The target was a tail fiber assembly protein from Enterobacteriaceae.

Target sequence: MWYWNPVDCNEALPGLYDLTHCVEIEDDNHPFKTGDLPAGKMWSNDASNHPILVDIPPPSPEDVRAENEAIRSQLRATADAEIAWRQDAVDAEIATEQEAAELVEWKKYRVLLMRADTTKPVWPTVPGEQAS

Starting minibinder: MMAIILTVEAPSRYMALRFLREFHKMRSRLRDIARGISFRRRGNTVEVVIQFDDDKFEDVVRVFRDYLEHAFPRFQVSPPGAKVRIRVLRLQ

Backbone model:
């Protein structure tokens, strides 16, 4: 016995949620409650507001762009950090030859990164792979 | 009675749906120690609520922490653009 909330397509918890519009389900071993969730599926409502598995809709172009912009933002932050301390080392005249060369590569990477088309990105290769 | 509330702000609706799927996997690990687990998506935000008796706190926190550190990727380790917040409530 548990409560299905058809608005949220999920379990409603007595004492925390309004149960007025929830469906009471007696089966405590329902696939929803066991955590069984086949690949590519999500829980939704059938015509009687009971839980049923449906296919996850594919990402929209807006979803894809938003996700890629978040990826680019993270990659840019990493590049900024790698540039900053190497630039400091060069400016303080204590950079090793490798650090100075890597600074150039990180700067090239950041430029290529900001040029990427976030609707269909080809991310530049991260500097320093194979280098250590 | 206590609850843990996890809130994730995803960068997209589709990513929020993917987080729901990953969080749903907690059910199997928490079935015997939690009173209930609810997930809610509102736009790009996912809210997970785990409700449990006070004497289960250590067990629930252990499973929840283990999940975040080892199963839910590190994330993505800094899942790009996602913001995560955790609250613990004591219920009447």
């Amino acid at each position: 016995m548990w409560y299905w909330n058809p608005v949220d397509c999920n379990e409603a918890l007595p004492g925390l949620y309004d149960l007025t519009h929830c469906v009471e389900i007696e089966d405590d071993n329902h696939p929803f409650k066991t955590g069984d969730l086949p690949a590519g599926k999500m829980w939704s409502n059938d015509a009687s507001n009971h839980p049923i598995l449906v296919d996850i809709p594919p990402p929209s172009p807006e979803d894809v762009r938003a996700e890629n912009e978040a990826i680019r933002s993270q990659l840019r932050a990493t590049a900024d950090a790698e540039i900053a301390w190497r630039q400091d080392a060069v400016d303080a005249e204590i950079a090793t030859e490798q650090e100075a060369a890597e600074l150039v590569e990180w700067k090239k990477y950041r430029v290529l990164l900001m040029r990427a088309d976030t609707t269909k990105p080809v991310w530049p290769t991260v500097p320093g792979e194979q280098a250590s | 009675m206590m609850a843990i509330i996890l809130t994730v702000e995803a960068p997209s609706r589709y990513m929020a749906l993917r987080f729901l799927r990953e969080f749903h996997k907690m059910r199997s690990r928490l079935r015997d120690i939690a009173r209930g687990i609810s997930f809610r998506r509102r736009g790009n935000t996912v809210e997970v609520v785990i409700q449990f008796d006070d004497d289960k706190f250590e067990d629930v926190v252990r499973v929840f922490r283990d999940y975040l550190e080892h199963a839910f990727p590190r994330f993505q380790v800094s899942p790009p653009g996602a913001k995560v917040r955790i609250r613990v409530l004591r219920l009447q």

All structures and binding changes described here were predicted by computation, and none was measured.

## Candidate 1: positions 13 and 21

Arg13Lys + Arg21Gln came out level with the starting design in the prediction, and neither mutation was kept. In the binder's first helix, Arg13 had formed a salt bridge with target Asp63, which lysine hardly reached. Arg21 had hydrogen-bonded to the backbone of target Pro38 and Lys41. The shorter glutamine lost those bonds, but stayed against Leu37 and exchanged Ala39 for Ile56. This nonpolar contact may have offset the polar losses.

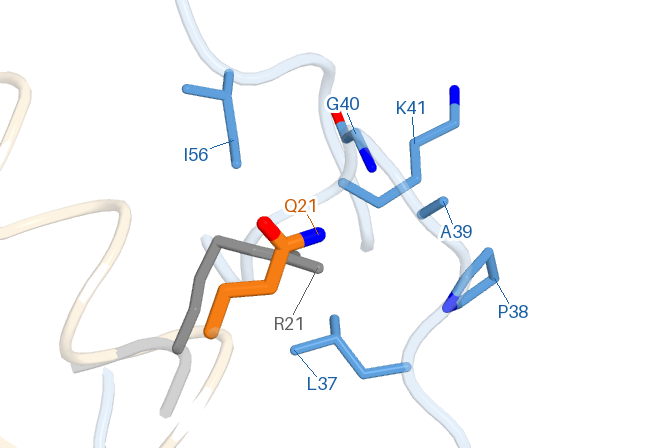
Arg21Gln beside target Leu37 to Lys41 and Ile56, with the old side chain gray, the new one orange and target residues blue. Here and below, any dashes link polar atoms that lie close in one sampled model; a bond that most other predictions lack is treated as absent in the text.

## Candidate 2: positions 11 and 17

Pro11Val + Leu17Ile was predicted to bind better and became the best design so far. In the loop before the first helix, valine retained proline's contact with target Ala70 and added Glu67. Within the helix, isoleucine kept leucine's contact with target Met42 and also reached Ile56. Both branched side chains plausibly fitted the surface more closely, although their contributions could not be separated.

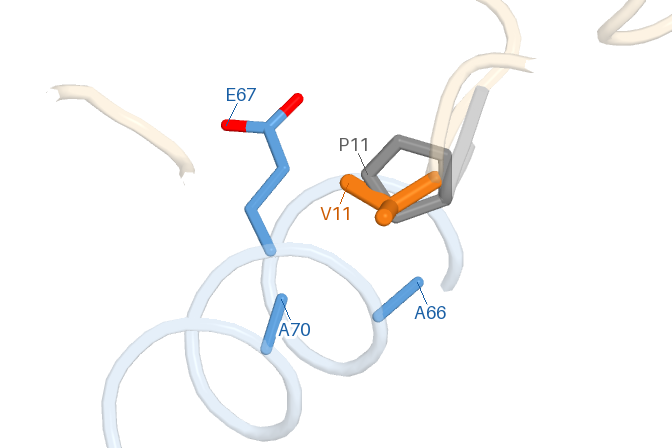
Pro11Val near target Ala66, Glu67 and Ala70.

## Candidate 3: positions 47 and 77

With Glu47Pro + Val77Ile, the modelled interface deteriorated, and the pair was discarded. Binder Glu47 had only grazed target Tyr17, and binder Val77 had grazed target Gln74. Neither replacement made a lasting contact. Proline lacks a backbone amide hydrogen and may have disturbed the third strand, where it sat. Consistent with an indirect effect, binder Gln51, farther along that strand, lost target Leu16.

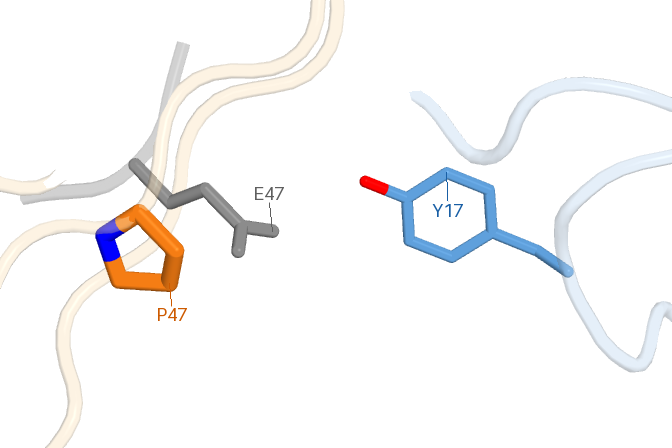
Glu47Pro near target Tyr17.

## Candidate 4: positions 78 and 79

Ser78Tyr + Pro79Ala made no clear difference to predicted binding and was not carried forward. Position 78, in a binder loop, had no steady contact with the target as either serine or tyrosine. Alanine gave up the contact between the Pro79 ring and target Glu67, while binder Gln51 gained a hydrogen bond to the backbone of target Pro14. The proline contact therefore seemed dispensable in this setting.

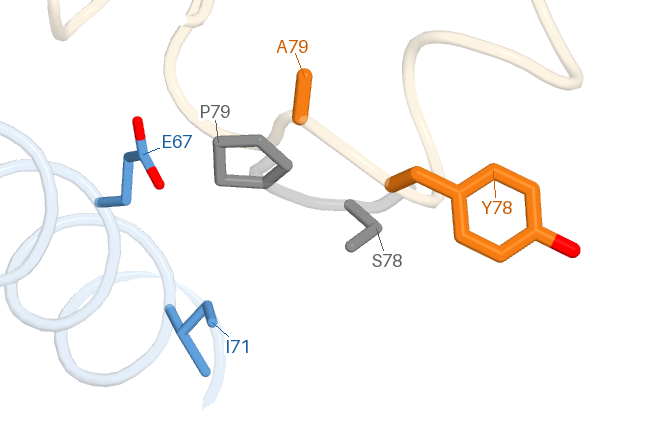
Ser78Tyr and Pro79Ala with target Glu67 and Ile71.

## Candidate 5: positions 14 and 80

Tyr14Arg + Pro80Ser came out behind the best design so far in the prediction. Binder Tyr14 had lain against target Ile56, Pro58, Pro59 and Asp63, a largely nonpolar patch suited to a flat ring. Arginine gained a salt bridge with Glu67 but let go of Ile56 and Pro58. Serine lost all the packing that binder Pro80 had made on the target helix at Ala70, Ile71 and Gln74. The new charge pair apparently could not repay the losses at both sites.

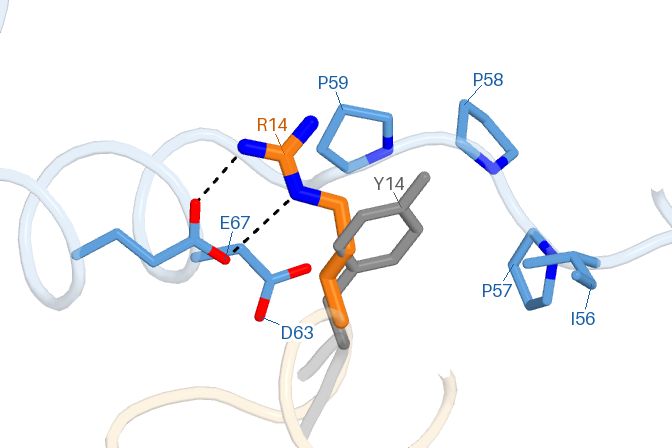
Tyr14Arg beside target Ile56 to Pro59, Asp63 and Glu67.

## Candidate 6: positions 15 and 31

Met15Phe + Arg31Glu was inferior by the score and was dropped. Binder Arg31, in the first helix, had hydrogen-bonded to target Asn29 and the backbone of Asp28. Glutamate could not donate such bonds, may have been repelled by Asp28, and made no steady contact. Phenylalanine kept methionine's packing on target Glu67 and added a backbone hydrogen bond there, but nearby binder Arg13 lost its backbone bond to target Asp63.

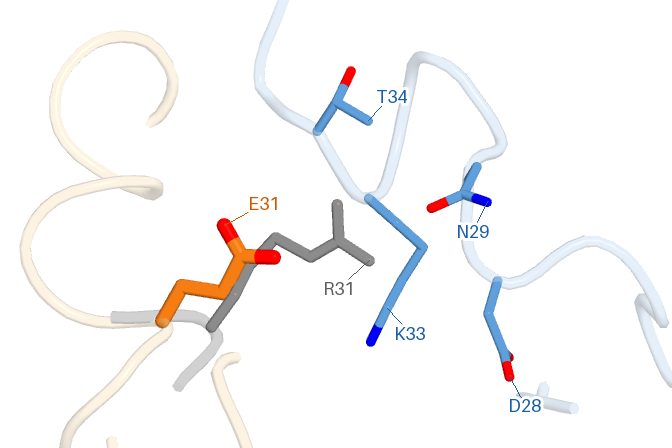
Arg31Glu near target Asp28, Asn29, Lys33 and Thr34.

## Candidate 7: positions 17 and 38

Ile17His + Ser38Arg was predicted to bind far worse. On the binder's second strand, the small Ser38 had hydrogen-bonded to the backbone of target Glu11 while fitting against Leu13 and Tyr17. Arginine lost that bond and Leu13, resting on Asn10 and Tyr17 instead. Histidine still touched target Met42 and Ile56, but placed a polar ring against hydrophobic side chains. Either mismatch could have displaced the binder, whose Tyr14 also lost target Pro58 and Asp63.

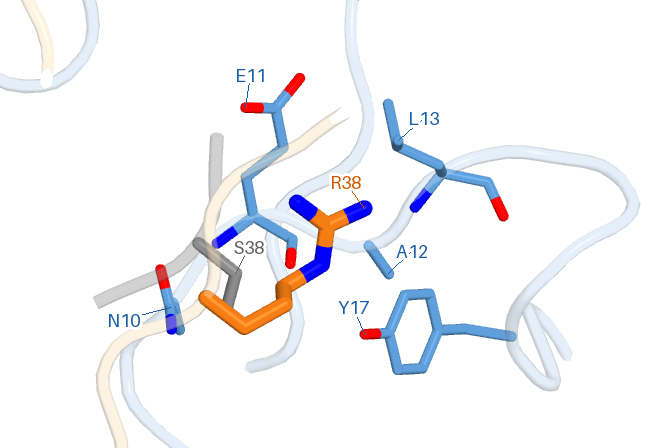
Ser38Arg beside target Asn10 to Leu13 and Tyr17.

## Candidate 8: positions 15 and 51

Met15Phe + Gln51Tyr also fell far behind in the prediction. Tyrosine, on the binder's third strand, touched target Leu16 as glutamine had, but binder Leu91 lost its contact with that residue, suggesting crowding. Phenylalanine this time only brushed target Glu67. In both candidates containing Phe15, binder Arg13 lost its backbone bond to target Asp63 and binder Pro79 left target Glu67. This hinted that the rigid ring fitted less easily than methionine.

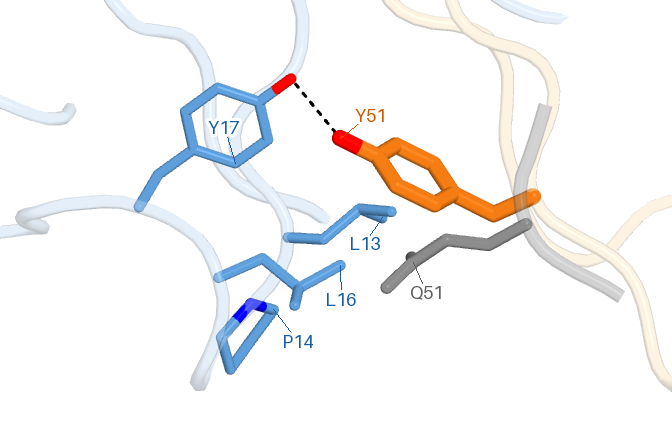
Gln51Tyr near target Leu13, Pro14, Leu16 and Tyr17.

## Candidate 9: positions 14 and 27

The modelled interface deteriorated with Tyr14Lys + Arg27Lys. Lys14 held none of tyrosine's contacts with target Ile56, Pro58, Pro59 and Asp63, and nearby binder Val11 came away from target Glu67 and Ala70. Lys27, like the arginine it replaced, lay against target Lys33, and it added hydrogen bonds to the backbone of Phe32 and Gly35. Removal of the ring at position 14 was thus the likelier cause.

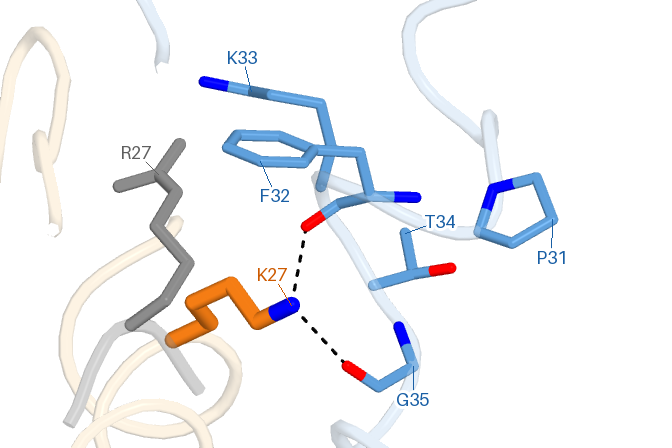
Arg27Lys beside the target stretch from Pro31 to Gly35.

## Candidate 10: positions 38 and 79

Ser38Tyr + Pro79Arg was predicted to bind worse than the best design so far. Tyrosine lay against target Glu11 and Leu13, but lost serine's hydrogen bond to the Glu11 backbone and its contact with Tyr17. Arg79 lost proline's contact with target Glu67 and formed no salt bridge in its place. Since that contact had seemed dispensable earlier, suspicion fell on position 38, where both large replacements had broken the same bond.

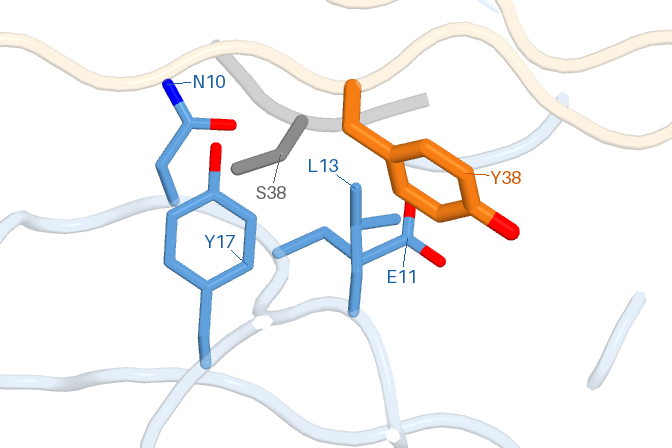
Ser38Tyr with target Asn10, Glu11, Leu13 and Tyr17.

## Candidate 11: positions 21 and 49

Arg21Lys + Val49Tyr proved inferior by the score. Lysine preserved the packing on target Leu37 and Ile56, but not arginine's hydrogen bonds to the backbone of Pro38 and Lys41. On the binder's third strand, tyrosine pressed on target Leu13, which valine had touched only lightly. Glutamine at position 21 had lost the same bonds without an evident penalty, so the bulk of Tyr49 may have mattered more.

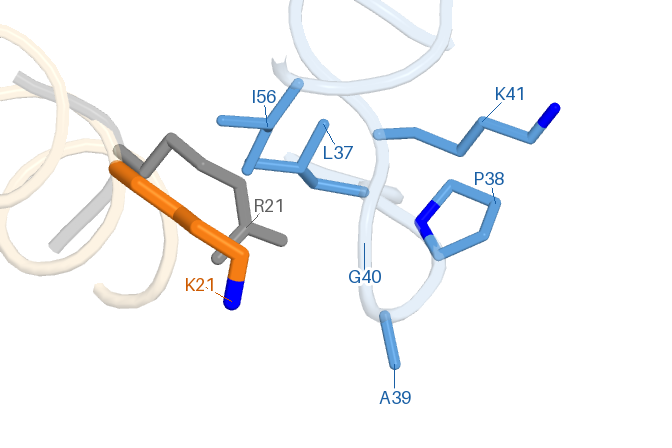
Arg21Lys beside target Leu37 to Lys41 and Ile56.

## Candidate 12: positions 14 and 80

Tyr14His + Pro80Leu left predicted binding about the same, so the best design so far stood. Histidine kept target Pro59 and Asp63 and hydrogen-bonded to Glu67, but lost Ile56 and Pro58. Leucine retained only target Ile71 of proline's partners. Arginine at position 14 had lost the same packing in candidate 5, so the difference may have lain in keeping a ring there, a nonpolar contact at position 80, or both.

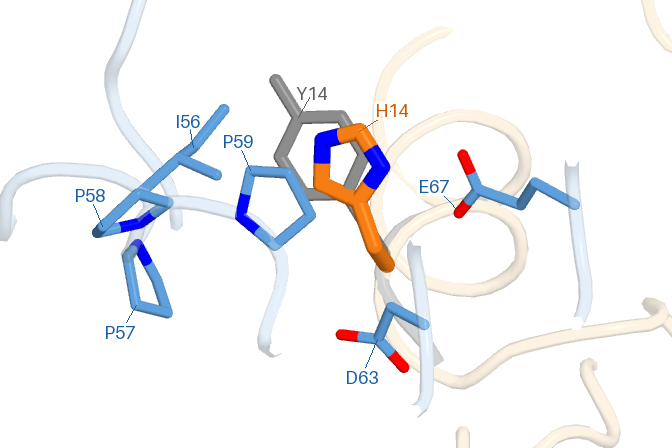
Tyr14His beside target Ile56 to Pro59, Asp63 and Glu67.

## Candidate 13: positions 39 and 40

Phe39Asp + Arg40Glu came out behind in the prediction. On the binder's second strand, aspartate kept phenylalanine's backbone hydrogen bond to target Asn10 and added further contact with it. Glutamate, however, replaced the salt bridge between binder Arg40 and target Asp8 with two neighboring negative charges. That repulsion offered the simplest explanation, though removing Phe39 might also have unsettled the binder's fold.

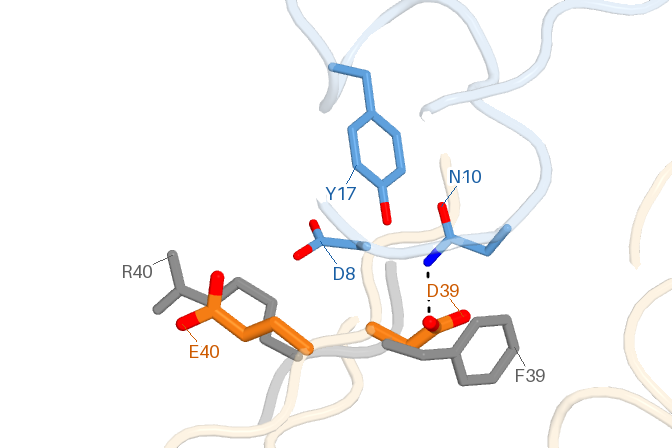
Phe39Asp and Arg40Glu near target Asp8, Asn10 and Tyr17, with the old binder laid onto the new pose.

## Candidate 14: positions 77 and 78

Val77Gln + Ser78Tyr was superior by the score and became the best design so far. The contacts did not explain the gain. Binder Val77, at the end of the second helix, had scarcely touched target Gln74, and neither new side chain made a steady contact. Tyr78 had brought no improvement alongside Ala79, so the benefit may have depended on Gln77 or on retaining Pro79, perhaps through the shape of the loop.

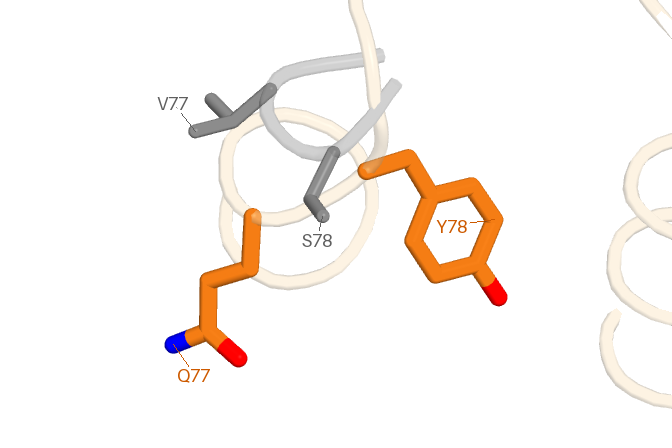
Val77Gln and Ser78Tyr, with no target residue close enough to be drawn.

## Candidate 15: positions 14 and 80

Tyr14Arg + Pro80Ser, now made in the updated design, was again predicted to bind worse. Arginine once more traded packing on target Ile56 and Pro58 for a salt bridge with Glu67. Serine this time hydrogen-bonded to target Gln74, but still lacked proline's contacts with Ala70 and Ile71. Even together, the new polar interactions appeared to be a poor substitute for nonpolar packing.

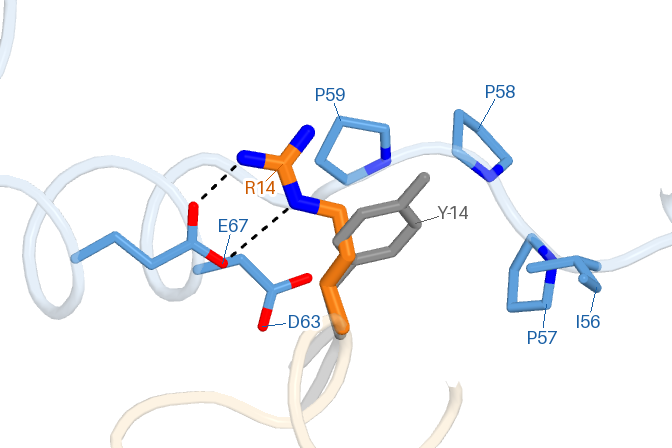
Tyr14Arg with target Ile56 to Pro59, Asp63 and Glu67.

## Candidate 16: positions 21 and 27

Arg21Leu + Arg27Lys tied with the best design so far in the prediction and was not adopted. Leucine gave up arginine's hydrogen bonds to the target backbone but added Met42 to its contacts with Leu37 and Ile56, while binder Tyr14 and Ile17 lost Ile56. Lys27 lost arginine's salt bridge with target Glu11, kept the bond to the Phe32 backbone and gained contact with Gly35. Gains and losses seemed to cancel.

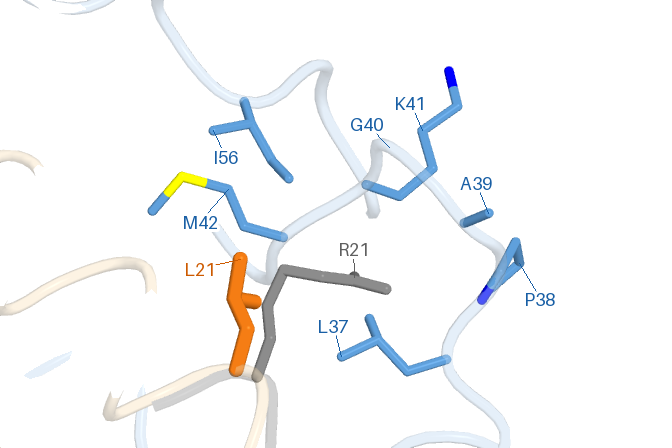
Arg21Leu beside target Leu37 to Met42 and Ile56.

## The final design

The best design overall was candidate 14, carrying Pro11Val + Leu17Ile + Val77Gln + Ser78Tyr. It was predicted to bind far better than the starting design, with a confidently modelled interface.

Final sequence: MMAIILTVEAVSRYMAIRFLREFHKMRSRLRDIARGISFRRRGNTVEVVIQFDDDKFEDVVRVFRDYLEHAFPRFQQYPPGAKVRIRVLRLQ

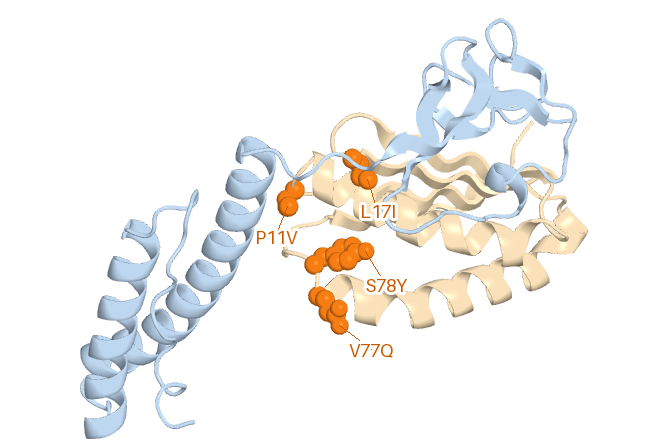
The final complex, with the target pale blue, the binder pale orange and side chains that differ from the start as orange spheres.

## What the predictions favored

Because mutations came in pairs, preferences at single positions remained inferences. The predictions favored nonpolar packing in and around the binder's first helix: valine at 11 against target Glu67 and Ala70, a ring at 14 against Pro59 and its neighbors, methionine at 15 against Glu67, and isoleucine at 17 against Met42 and Ile56. Binder position 80 suited proline or leucine against target Ile71. Binder positions 21 and 27 were more tolerant, and Gln77 with Tyr78 helped without steady contact.

The favored polar contacts came from a small serine at binder position 38, bonded to the target Glu11 backbone, and arginines at 31 and 40, facing target Asp28 and Asp8. The predictions argued against acidic residues at those two arginine sites, long basic side chains at 14, histidine at 17, proline at 47, serine at 80, and added bulk at 15, 38, 49 and 51.